# Side-chain substitutions in a minibinder against RaiA

The site on the ribosome-associated translation inhibitor RaiA, from a Micrarchaeota archaeon, posed a problem of mixed chemistry. Leucines and phenylalanines lay among acidic and basic side chains, so a 66-residue minibinder had to cover nonpolar surface while accommodating both kinds of charge. All structures were predicted, and every binding outcome was computed from them rather than measured.

Target sequence: MAIMVWNRILGLFKRARTPKIVVSGLKHDAKLFQESIQEKAEAFAGKASKVLDEVDNVTIHAKISGLGKTEKFELFGLLSARNASFRAKATGRKLNFVLKDLFDELLAEARKHKNKLVNGKKRGSEFLLEGEEE

Starting binder: SEDDKEISPDELDHMENVLATNKRAMRAINRLKKNPGDKRALRIVHRLYRREKRRAARAAGLDPAQ

The two are predicted to dock like this:
């Protein structure tokens, strides 16, 4: 009995949790972007894990128009962590720029969340909300 | 050969998006943008683009003619 409880506890501490990467919305020939988006999202998840303790997944939904010609990328990002989630959208014609913009926005939101937890959320927020009441 | 075909600006933008995470391909694309007559860069871009299309087709369950 006690040995089984210890083994479960040790298993929980030893279990490595790798954030799950989900890339959706790519259809037919647009799937040729799948691996590029996946690779960048994996790198982003590593960065997000330095800001947030329990990153569960990074989900990117991609809409692409003008494939092969005047391409336009619309990417929707969801960063899911324990008790928090963050959303962002980015659009543009260059995939690398759209991915950078998307991930920079998600990281900015994650850092704001972390800062609120450290500084207490009511003092500054009440003052700012009064200033924004137009 | 296919590797010597000129690449239009629109085609190059598309290939850049496809090859966005391939550092060797991006270096060749940038060389080609600076020197459009760079035949070595042209051949590298064509070869890496074909390779990536075949890889992506296999991953997506598409069966390109081989």
């Amino acid at each position: 009995m006690a040995i089984m409880v210890w083994n479960r506890i040790l298993g929980l501490f030893k279990r490595a949790r790798t954030p799950k990467i989900v890339v959706s919305g790519l259809k037919h020939d647009a799937k040729l972007f799948q691996e590029s988006i996946q690779e960048k999202a994996e790198a982003f998840a590593g960065k997000a894990s330095k800001v947030l303790d329990e990153v569960d997944n990074v989900t990117i939904h991609a809409k692409i128009s003008g494939l092969g010609k005047t391409e336009k990328f619309e990417l929707f990002g969801l960063l899911s962590a324990r008790n928090a989630s963050f959303r962002a959208k980015a659009t543009g014609r260059k995939l690398n720029f759209v991915l950078k913009d998307l991930f920079d926005e998600l990281l900015a939101e994650a850092r704001k969340h972390k800062n609120k937890l450290v500084n207490g959320k009511k003092r500054g927020s009440e003052f700012l909300l009064e200033g924004e009441e137009e | 050969s296919e590797d010597d075909k000129e690449i239009s600006p629109d085609e190059l933008d598309h290939m850049e998006n496809v090859l966005a995470t391939n550092k060797r391909a991006m270096r060749a694309i940038n060389r080609l943008k600076k020197n459009p007559g760079d035949k070595r860069a042209l051949r590298i871009v064509h070869r890496l683009y074909r390779r990536e299309k075949r890889r992506a087709a296999r991953a997506a369950g598409l069966d390109p003619a081989q």

Each trial was compared with the baseline, the best design up to that point. Residues belong to the binder unless marked as the target's.

## Trial 1: K33E

With K33E, the predicted association with the target deteriorated sharply. K33, in helix 2, had sat near the like charge of target K94, so an acid might have seemed a natural partner. The variant could not be placed reliably, however, and the old contact did not explain the loss.

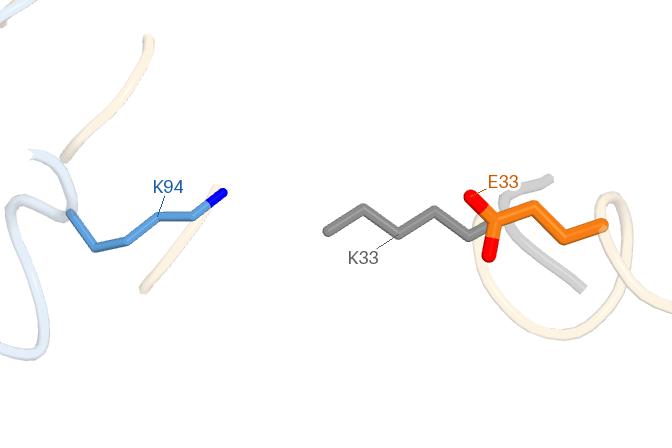
K33E laid onto the earlier pose near target K94, with the old side chain gray, the new one orange and target residues blue. Only one of the repeated predictions is pictured each time, with dashes for its possible hydrogen bonds; the description keeps to bonds found in a majority of the models.

## Trial 2: A56V

Between the baseline and A56V, neither emerged as the better predicted binder. A56, in helix 3, had rested against target L32. Valine also reached target K31, and K53 picked up target L32. The small branched side chain apparently fitted without adding much, and alanine stayed.

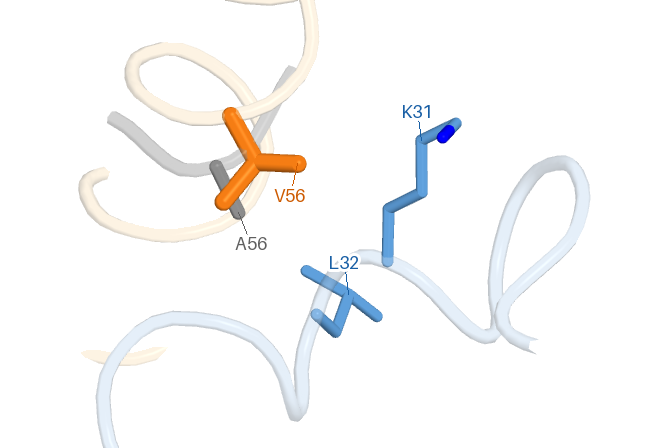
A56V beside target K31 and L32.

## Trial 3: E16W

With E16W, the binder was predicted to bind far less tightly. E16, in helix 1, had formed a salt bridge with target K94, and the variant had no dependable docking arrangement. Lost charge pairing, the bulk of the indole, or both may have been responsible.

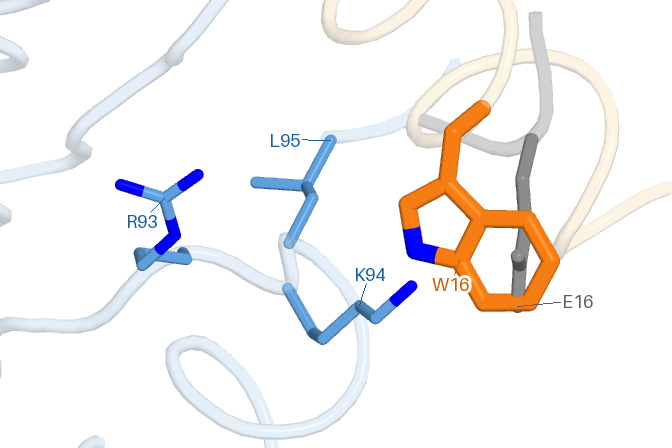
E16W laid onto the earlier pose beside target R93, K94 and L95.

## Trial 4: R55I

The R55I variant showed poorer predicted binding. R55, in helix 3, had lain against target E35, whereas isoleucine made no lasting contact. A long, positive side chain probably suited this acidic neighbour better than a short hydrocarbon.

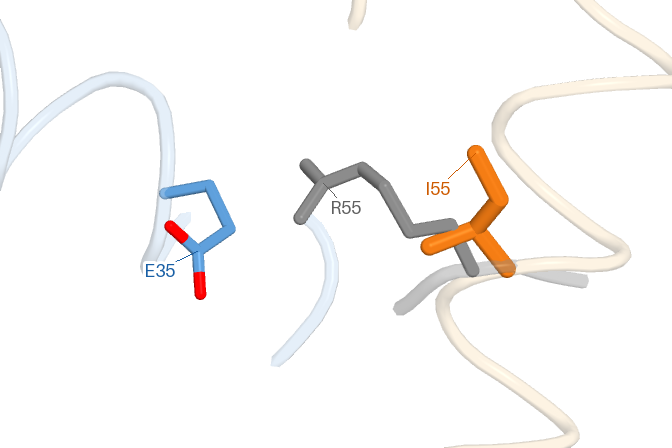
R55I near target E35.

## Trial 5: D13W

Swapping in D13W gave a weaker binder in the prediction. D13, in helix 1, had only grazed target K94, and the variant's placement was uncertain. The aspartate may have offered a favorable charge near that lysine, although so faint a contact left the cause unclear.

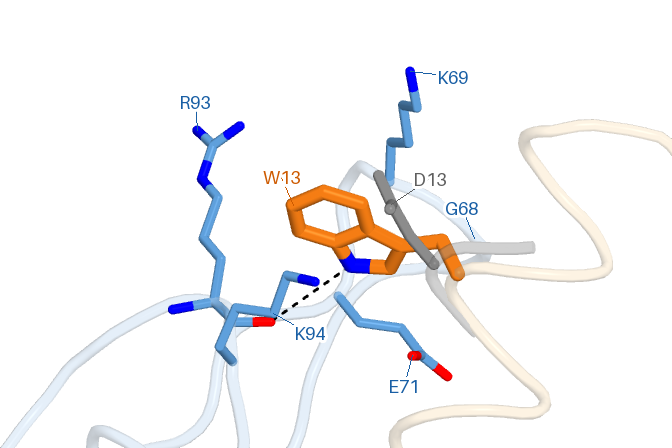
D13W with target G68, K69, E71, R93 and K94.

## Trial 6: A60E

With A60E, the modelled association seemed to hold. A60, in helix 3, had just brushed target K31. Glutamate settled against that lysine but formed no salt bridge, so opposite charges in proximity brought no evident gain. The baseline was kept.

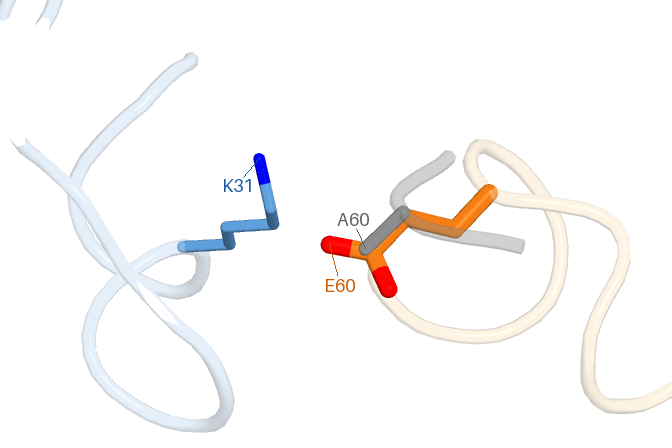
A60E beside target K31.

## Trial 7: A20K

Of the baseline and A20K, the baseline was by far the better predicted binder. A20, in helix 1, had made a backbone hydrogen bond to target N96, and the lysine variant found no convincing fit. A charged amine may have been unwelcome near target L95 and L99.

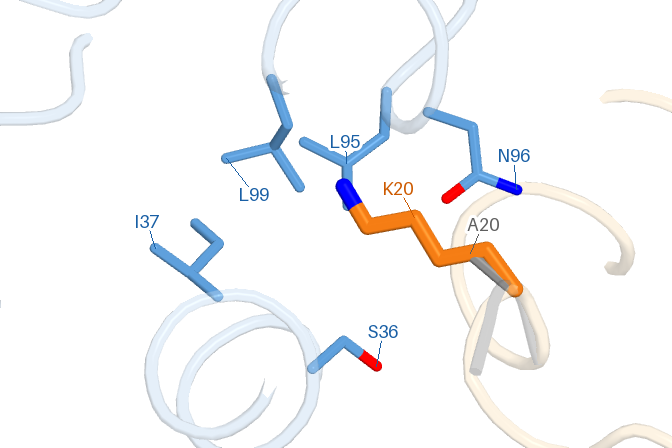
A20K laid onto the earlier pose among target S36, I37, L95, N96 and L99.

## Trial 8: N17E

With N17E, the binder was expected to bind less tightly. N17, in helix 1, had nestled against target F33, F73 and L95, hydrogen bonding to target E71 and the backbone of target R93 and L95. The variant's binding mode was unresolved. Unlike the neutral amide, glutamate cannot normally donate a side-chain hydrogen bond, and it would probably have repelled target E71.

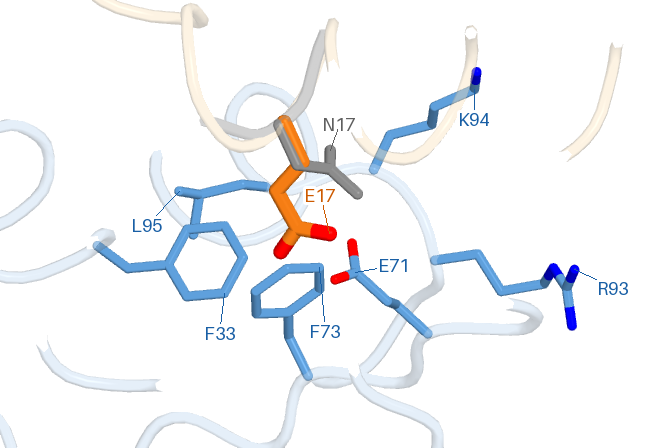
N17E laid onto the earlier pose among target F33, E71, F73, R93, K94 and L95.

## Trial 9: E52R

The E52R variant showed much better predicted binding. E52, in helix 3, had made no persistent contact. Arginine lay along target E35, formed a salt bridge with it and hydrogen bonded to target S36. The charge reversal plausibly replaced repulsion with pairing. K53 also met target L32, but that contact had appeared with A56V without benefit. E52R was carried forward in the new baseline.

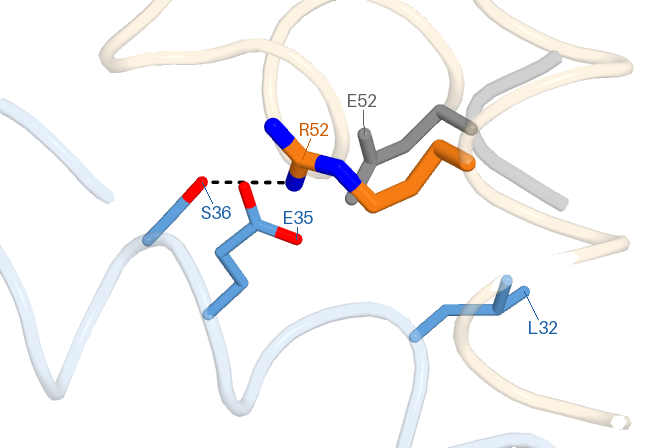
E52R with target L32, E35 and S36.

## Trial 10: A20K

Introducing A20K into the E52R baseline produced a much weaker predicted binder. Here A20 had only skimmed target S36 and N96, and the lysine variant again lacked a trustworthy pose. The added arginine in helix 3 evidently did not offset the cost of lysine here.

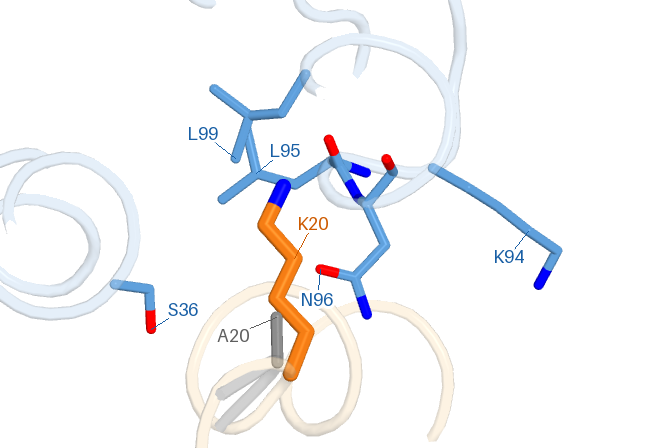
A20K laid onto the earlier pose among target S36, K94, L95, N96 and L99.

## Trial 11: A56F

With A56F, the computed association deteriorated greatly. Alanine had contacted target L32, while phenylalanine spread across target D29, K31 and L32, and the salt bridge from E16 to target K94 disappeared. Since valine had been tolerated, the ring may have exceeded the available room and shifted the binder.

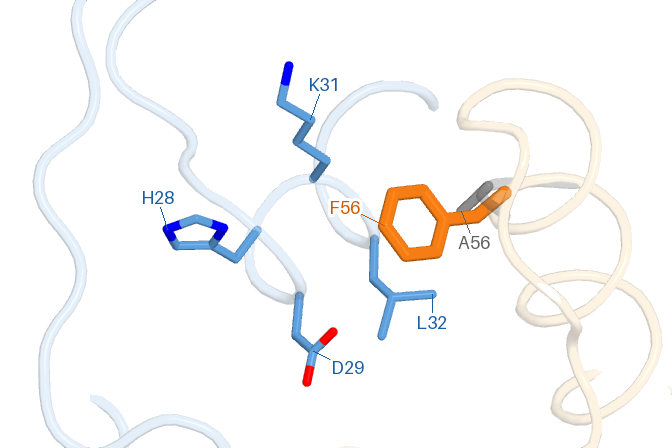
A56F with target H28, D29, K31 and L32.

## Trial 12: Y49I

Set against Y49I, the baseline was the better predicted binder. Y49, in helix 3, had lightly touched target L32, and isoleucine kept no regular contact. Tyrosine's reach or its support of the binder's fold may have mattered, but the contacts alone explained little.

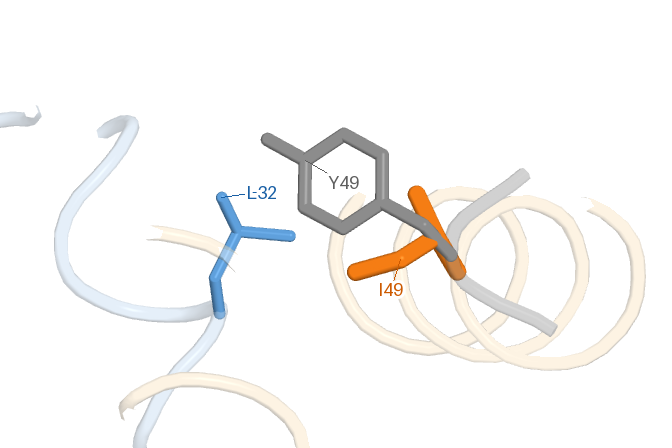
Y49I near target L32.

## Trial 13: R52W

With R52W, the binder appeared in the model to bind far less tightly. Arginine had supplied a salt bridge to target E35 and a hydrogen bond to target S36, and the variant had no well-defined position. Together with the original glutamate, this suggested that the site rewarded a flexible positive group rather than size alone.

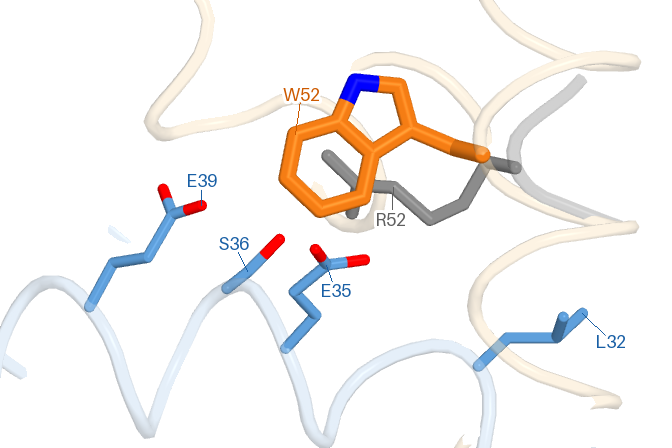
R52W with target L32, E35, S36 and E39.

## Trial 14: A20F

The A20F variant showed much better predicted binding. Where alanine had scarcely reached target S36 and N96, phenylalanine packed against both, as well as target K40, L95 and L99. The adjacent loop residue T21 gained a hydrogen bond to target S36.

The ring probably filled a partly nonpolar hollow that alanine left open and lysine suited poorly. The salt bridge from E16 to target K94 was lost, so that pair was dispensable here, and its loss alone may not have explained E16W or A56F. A20F joined E52R in the baseline.

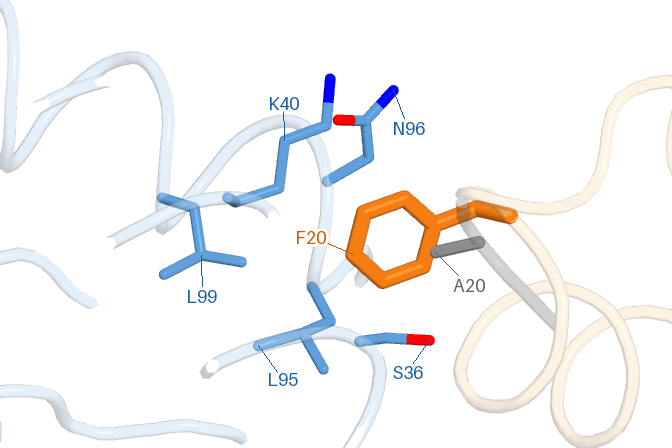
A20F among target S36, K40, L95, N96 and L99.

## Trial 15: A60R

Swapping in A60R left predicted binding about level with the baseline. Alanine by now rested on target K31. Arginine kept that contact, reached target H28 and formed a salt bridge with target D29. With glutamate also neutral here, the position seemed to be an exposed edge where water competed for charges. A60 was retained.

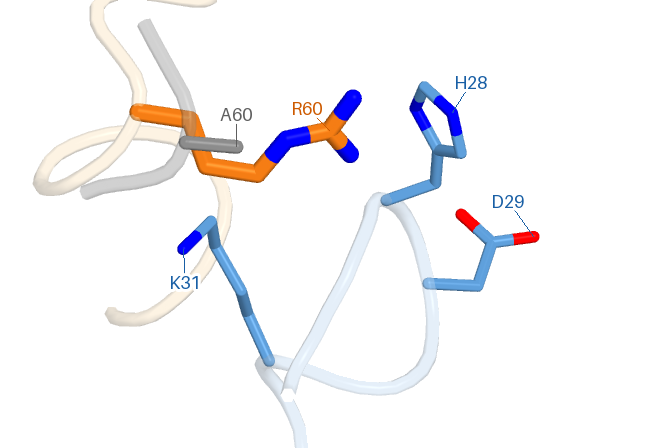
A60R with target H28, D29 and K31.

## Trial 16: V18K

With V18K, the predicted association deteriorated steeply. V18, in helix 1, had sat against target L32 and F33, with a backbone hydrogen bond to target S36. No credible complex emerged for the variant, plausibly because a compact hydrophobic group had given way to a charge that was costly to bury.

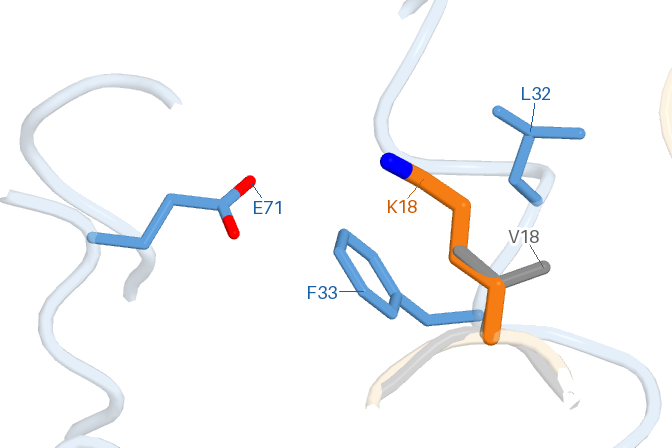
V18K with target L32, F33 and E71.

## The final design

The best design was A20F/E52R, predicted to bind far better than the starting binder, with a confidently modelled interface.

Final binder: SEDDKEISPDELDHMENVLFTNKRAMRAINRLKKNPGDKRALRIVHRLYRRRKRRAARAAGLDPAQ

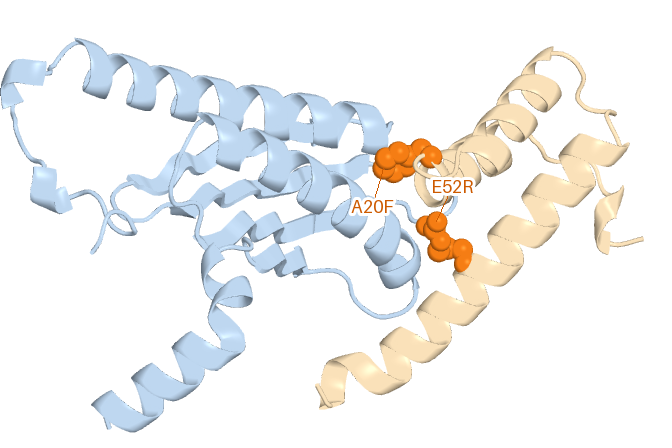
The final complex, with the target pale blue, the binder pale orange and the A20F and E52R side chains as orange spheres.

## What this target wants from a binder

The predictions favored nonpolar packing from helix 1: a compact hydrophobe at position 18 against target L32 and F33, and an aromatic ring at 20 against target L95 and L99. Beside these, they favored the neutral amide of N17, bonded to target E71 and nearby backbone. H14 and T21 added hydrogen bonds to target E71 and to target S36 and E39, respectively, although neither was varied.

On helix 3, the predictions favored arginines at 52 and 55, both paired with target E35 in the final model, and a small side chain at 56 against target L32. Position 60 tolerated either charge without gain.

They disfavored lysine at 18 or 20, an acid at 17 or 52, isoleucine at 55, tryptophan at 13, 16 or 52, and phenylalanine at 56. K33 and Y49 were better kept than replaced as tried, for reasons the contacts left open. Extra contacts alone did not ensure better predicted binding; the gains came where the new side chain matched both the space and the local chemistry.